# Recognizing a strand edge and its neighboring helices

An exposed β-strand edge offers backbone hydrogen bonds that water can also supply. A binder must replace that water in good geometry while fitting the nonpolar surfaces and charged groups nearby. This was the problem posed by a site on the bifunctional enoyl-CoA hydratase/phosphate acetyltransferase from Comamonadaceae, possibly represented here by a single domain.

Target sequence: MADFEAAALAPVGPGYRFSRSHTFDEAQVRAFALAAGDENPLHHDAAFARGTRFGGLIASATHTTSLLMGLTASHFATKGKVLGMNFSVDLLRPVRASETVLIEWGVTSMAAHSKGGCVLELQGAIKSADDRTSVLAQGTVLFTPAS

Starting minibinder, 71 residues: SFSITIEFSTKEEFRAALEVIAERFGPEVAAAVYAFFSGSFDDDDDDDGTPRSVTFRFRDDDYADAFLLNR

In silico complex, binder last:
Amino acid sequence: MADFEAAALAPVGPGYRFSRSHTFDEAQVRAFALAAGDENPLHHDAAFARGTRFGGLIASATHTTSLLMGLTASHFATKGKVLGMNFSVDLLRPVRASETVLIEWGVTSMAAHSKGGCVLELQGAIKSADDRTSVLAQGTVLFTPAS
Amino acid sequence: SFSITIEFSTKEEFRAALEVIAERFGPEVAAAVYAFFSGSFDDDDDDDGTPRSVTFRFRDDDYADAFLLNR
Repeated sequence: MADFEAAALAPVGPGYRFSRSHTFDEAQVRAFALAAGDENPLHHDAAFARGTRFGGLIASATHTTSLLMGLTASHFATKGKVLGMNFSVDLLRPVRASETVLIEWGVTSMAAHSKGGCVLELQGAIKSADDRTSVLAQGTVLFTPAS
Repeated sequence: SFSITIEFSTKEEFRAALEVIAERFGPEVAAAVYAFFSGSFDDDDDDDGTPRSVTFRFRDDDYADAFLLNR
């Protein structure tokens, strides 16, 4: 009889989750936009941004996306070999420059790969403190655990 | 709302995709894409043949318009 608890303890199988808190501030948001060559005043000029429907300075969409991809890469780097196959994001709403967010990923499925390792399907999100989702993501990776 | 998908299957296509991503979205996004996908193009992955993709979807028109300003 298979032990359900032992299956739930599989290192990276379905139900496995990882996350990281991140606090945005105006200096970070401006620096990221500057490096990207993005002159949009929504990322630079707080007074301008307050006058918009966004109500204040917002992080660029590429800033939030980079944090999601970076968490996947850094998390699995210590656990084995990871080969990215697909990544997608749905950008639902902006993140304010003053927000602390939770960046999270979960494994939704796992299948053996014919050449070794396993294919993991991942669902990710960036959530504000009020638990609203600003970014929804999906990824597919080939993972080979370290011995 | 709008959607951008960039596909690549080979190491050469991956390098070209990174140039497009860096131009459209900036060097930090290109670096994150590189970190996510680069292992797929190391060593003996030349017989995989599986297309890889990155997709960005904006689901709010005002946010999409804000993203596109001066890009």

Every structure and outcome here reflects how a predictive model saw the interface, and none was measured in a laboratory.

The binder's second strand paired with the target's backbone from M85 to L91, flanked by the binder's second and third helices. Each trial made one change to the baseline, the best binder so far, beginning with the starting design.

## Trial 1: E to L at position 28

E28, in the binder's second helix, lay against target F32. With leucine there, predicted affinity was lower. L28 touched target F32 and A35, but binder F25 and F56 lost contact with target T62 and T65, respectively. The local nonpolar gain may have disturbed packing elsewhere.

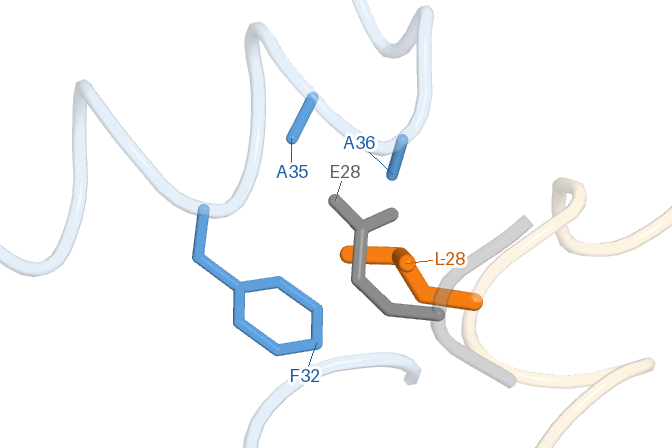
E to L at position 28, with the old side chain gray, the new one orange, and target F32, A35 and A36 blue. In every panel, a dashed line is a polar contact in that particular model; some don't hold up in repeat predictions, and the text doesn't count them.

## Trial 2: G to Q at position 26

G26, in the loop before the second helix, grazed target A36. Glutamine was predicted to impair binding severely, and the complex could not be modelled reliably. The turn may need glycine's small size or backbone freedom.

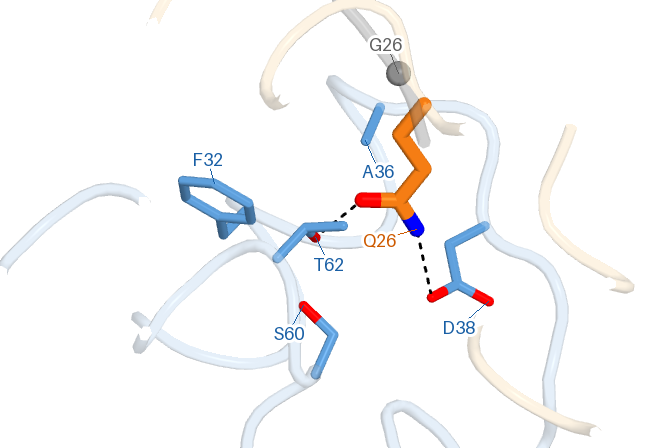
G to Q at position 26, with target F32, A36, D38, S60 and T62.

## Trial 3: P to W at position 27

Early in the second helix, P27 rested on target A35. Tryptophan was predicted to be harmless but no improvement, so the baseline stayed. Its large ring only brushed target A35 and A36, suggesting that it found no pocket to fill.

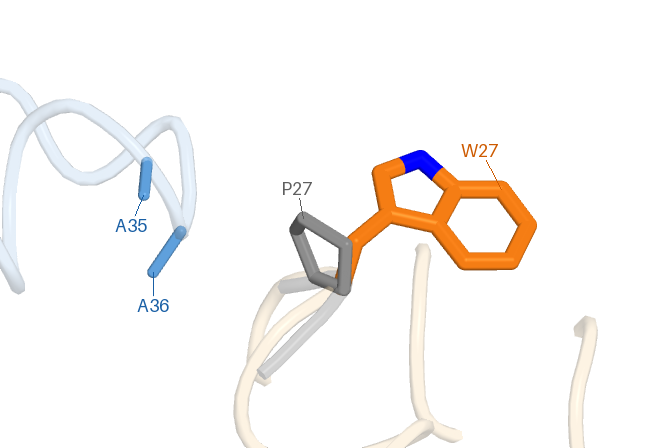
P to W at position 27, with target A35 and A36.

## Trial 4: A to S at position 35

A35 of the binder's second helix made only glancing contact with target A73. Serine was predicted to be harmful. It kept that faint contact, which leaves the result unexplained, although serine generally stabilizes helices less than alanine.

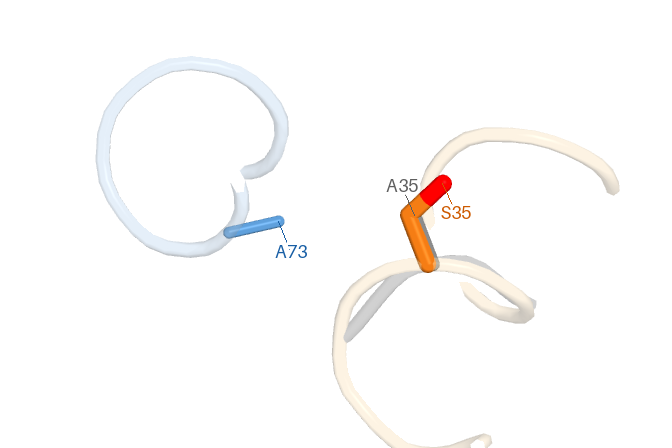
A to S at position 35, with target A73.

## Trial 5: D to E at position 62

D62, in the third helix, lay against target R53 and formed a salt bridge with it. Lengthening the acid lowered predicted affinity. E62 kept the bridge but packed against target F54 instead, while binder F58 lost target A61. The shorter acid may hold this region in better register.

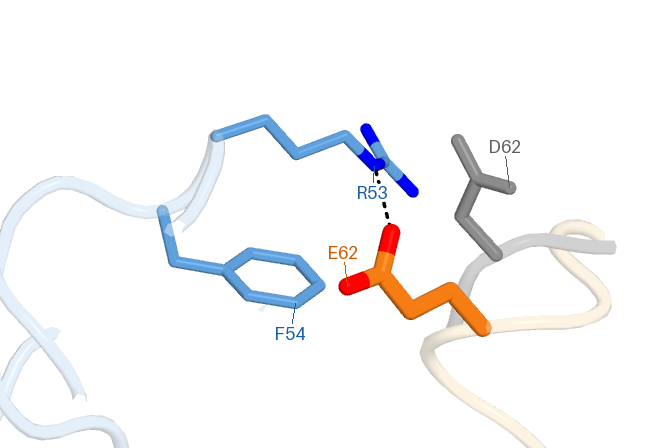
D to E at position 62, with target R53 and F54.

## Trial 6: R to L at position 71

The binder's terminal R71 lightly touched target D38 and T62. Leucine was predicted to impair binding. It made no persistent target contact, and binder R59 lost packing against target D90 and L91. A positive charge near D38 may have been useful even without close contact.

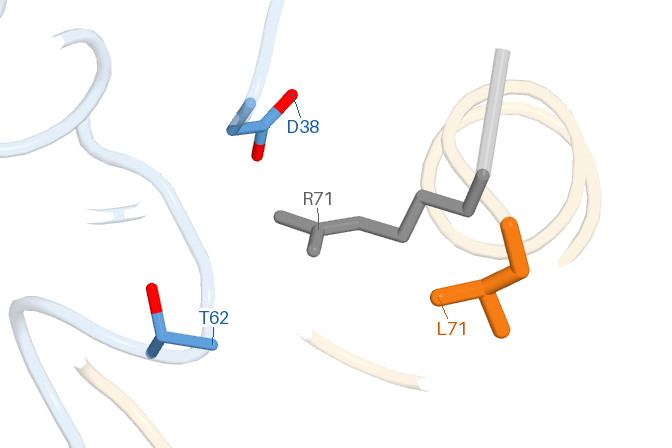
R to L at position 71, with target D38 and T62.

## Trial 7: R to Y at position 57

R57, in the pairing strand, made backbone hydrogen bonds with target V89 and L91, while its side chain lay along target D90 in a salt bridge. Predicted affinity was far lower with tyrosine, and no trustworthy binding arrangement emerged. Tyrosine has the same backbone groups, so losing arginine's charge and flexible reach is the likelier cause.

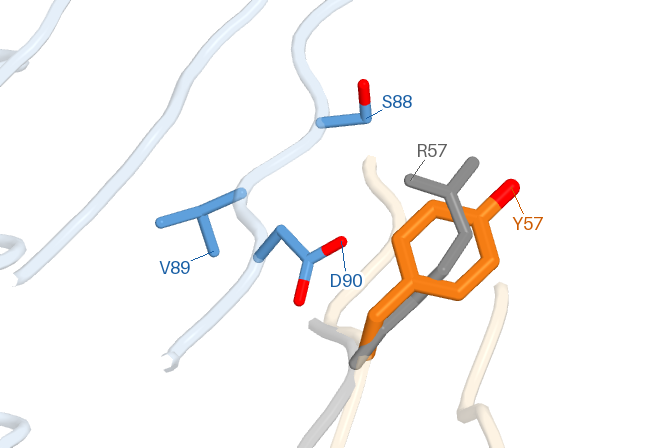
R to Y at position 57, with target S88, V89 and D90.

## Trial 8: F to I at position 67

F67, in the third helix, contacted target T62. The change to isoleucine was predicted to be harmful. I67 touched target A61 instead, and binder Y63 lost its own contact there. A shorter, branched side chain probably filled the space less well than the ring.

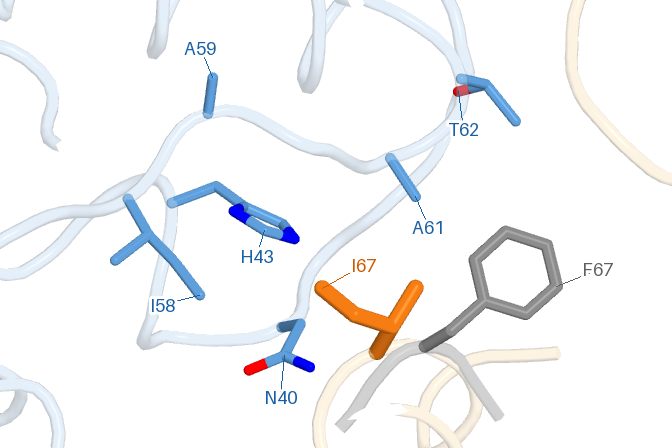
F to I at position 67, with target N40, H43, I58, A59, A61 and T62.

## Trial 9: F to I at position 37

From the second helix, F37 covered target G84, M85 and N86. Isoleucine gave lower predicted affinity and left the binder's placement uncertain. This stretch of strand may suit a flat ring of phenylalanine's size, though no dependable new contacts were available to check that.

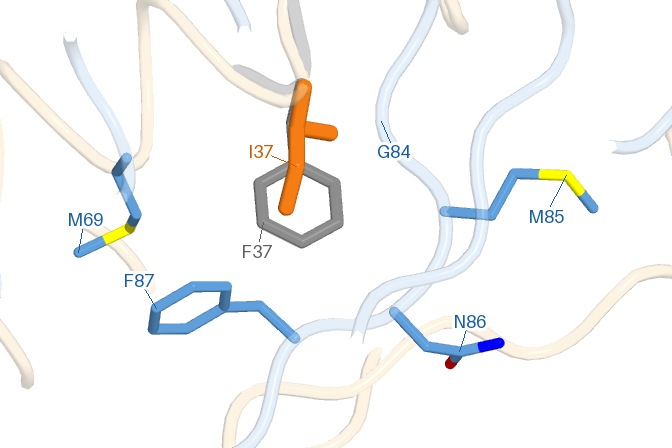
F to I at position 37, with target M69, G84, M85, N86 and F87.

## Trial 10: A to V at position 32

A32, in the second helix, sat against target S66 and M69. Valine was predicted to impair binding. It kept both partners, but binder P27 lost target A35. The extra branching may have crowded a close approach between helices.

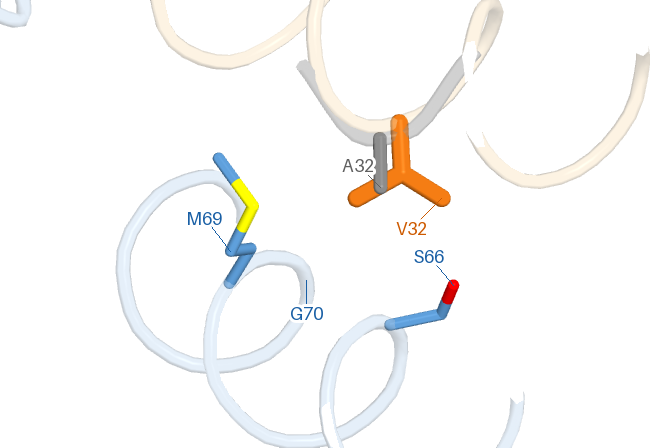
A to V at position 32, with target S66, M69 and G70.

## Trial 11: V to F at position 29

V29, also in the second helix, touched only target T62. With phenylalanine, predicted affinity was much higher, and this design became the baseline. F29 spread across target T62, T65, S66 and M69, while binder F37 gained target M69 and binder F56 gained target T62. The longer nonpolar side chain probably filled space that valine could not reach.

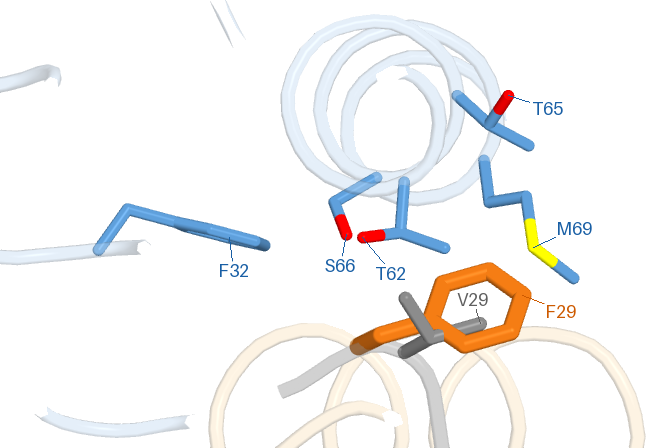
V to F at position 29, with target F32, T62, T65, S66 and M69.

## Trial 12: F to L at position 67

In the new baseline, F67 rested on target A61. Leucine was predicted to be very harmful. It merely skimmed target N40, H43 and A61, and binder F58 also lost A61. As with isoleucine, an aliphatic group seemed unable to replace the ring's support for neighboring packing.

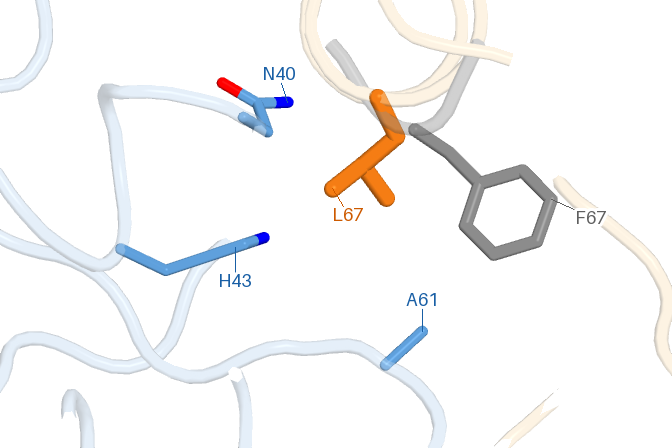
F to L at position 67, with target N40, H43 and A61.

## Trial 13: F to L at position 56

F56 projected from the pairing strand onto target T62, T65, V89 and L91. Leucine was predicted to improve binding and joined F29 in the baseline. L56 retained only target V89 and L91. Binder Y63 regained target A61, while F29 drew away from target S66 and M69. Because F29 and F56 had both reached T62 and T65, the smaller residue may have relieved crowding.

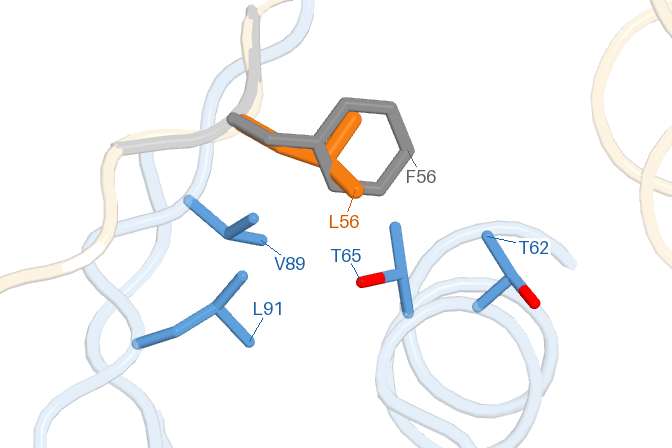
F to L at position 56, with target T62, T65, V89 and L91.

## Trial 14: F to W at position 37

F37 now lay across target M69, G84, M85 and N86. Enlarging it to tryptophan lowered predicted affinity. W37 added target F87 and hydrogen bonds to the backbone of target G84 and M85, but binder F36 lost target N86. Together with the isoleucine result, this suggests a space closely matched to phenylalanine.

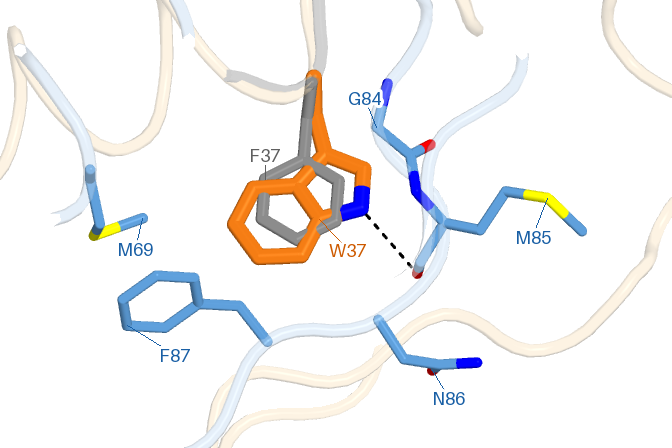
F to W at position 37, with target M69, G84, M85, N86 and F87.

## Trial 15: D to N at position 46

D46, in an acidic binder loop, had no lasting contact with the target. Asparagine left predicted affinity essentially unchanged and was not kept. It also found no stable partner, so this charge probably mattered little.

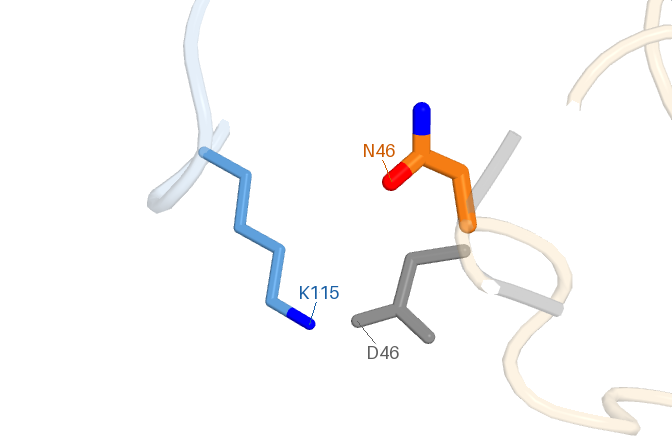
D to N at position 46, with target K115.

## Trial 16: V to L at position 54

V54, in the pairing strand, just reached target M69 and F87. Leucine was predicted to be harmless, without displacing the baseline. L54 pressed more fully against both, but binder F67 lost target A61 and binder L69 lost target N40. Gains and losses may have cancelled.

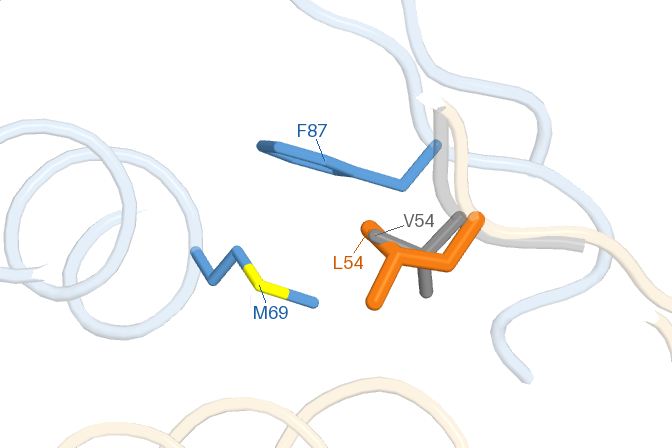
V to L at position 54, with target M69 and F87.

## Trial 17: F to L at position 29

F29 now contacted target T62 and T65. Predicted affinity was about the same with leucine, and phenylalanine was retained. L29 touched target T62 and S66. At least alongside L56, nonpolar reach beyond valine's seemed to matter more than aromaticity.

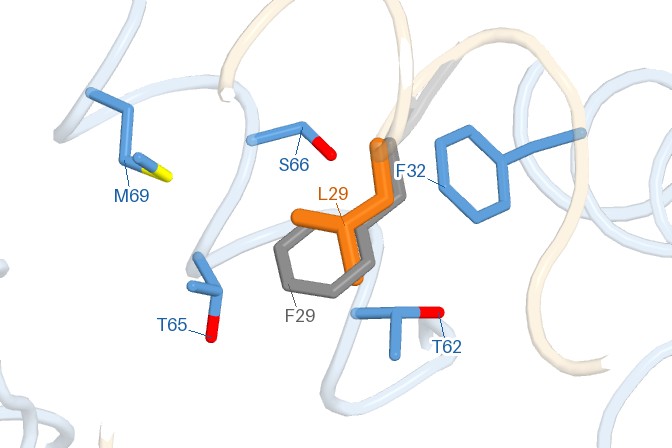
F to L at position 29, with target F32, T62, T65, S66 and M69.

## The final design

The best design combined V to F at position 29 with F to L at position 56. Its interface was modelled with confidence, and its predicted affinity was far higher than at the start.

Final sequence: SFSITIEFSTKEEFRAALEVIAERFGPEFAAAVYAFFSGSFDDDDDDDGTPRSVTLRFRDDDYADAFLLNR

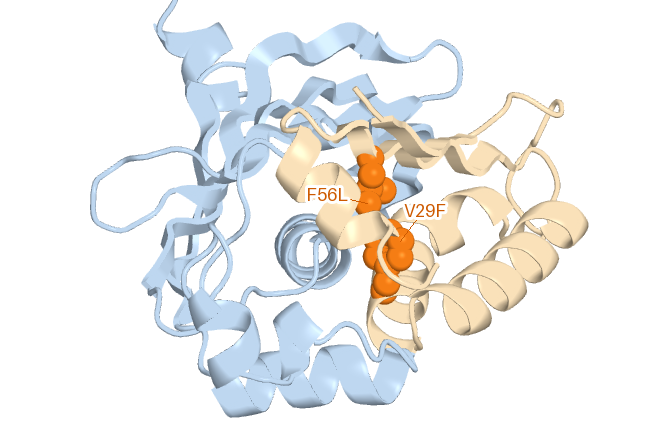
The final complex, with the target pale blue, the binder pale orange and the changed side chains as orange spheres.

## What the target wants

The predictions favor a binder that pairs its backbone at S53, T55, R57 and R59 with the target's strand edge. Charge should complement the surroundings: arginine at binder position 57 for target D90, aspartate at 62 for target R53, and arginine at 71 near target D38. Binder F36, F58 and Y63 supplied aromatic packing in the final model but were never varied.

Among the nonpolar positions tested, the favored pattern is phenylalanine or leucine at 29 against the target helix bearing T62, leucine at 56 against target V89 and L91, and phenylalanine at 37 and 67. Binder positions 27, 46 and 54 tolerated the changes tried.

The predictions argue against enlarging binder G26 or A32, replacing E28 with leucine or A35 with serine, and trading the rings at 37 or 67 for aliphatic groups. They also caution against bulk for its own sake: tryptophan at 37 added contacts yet lowered predicted affinity, whereas leucine at 56 shed contacts and raised it.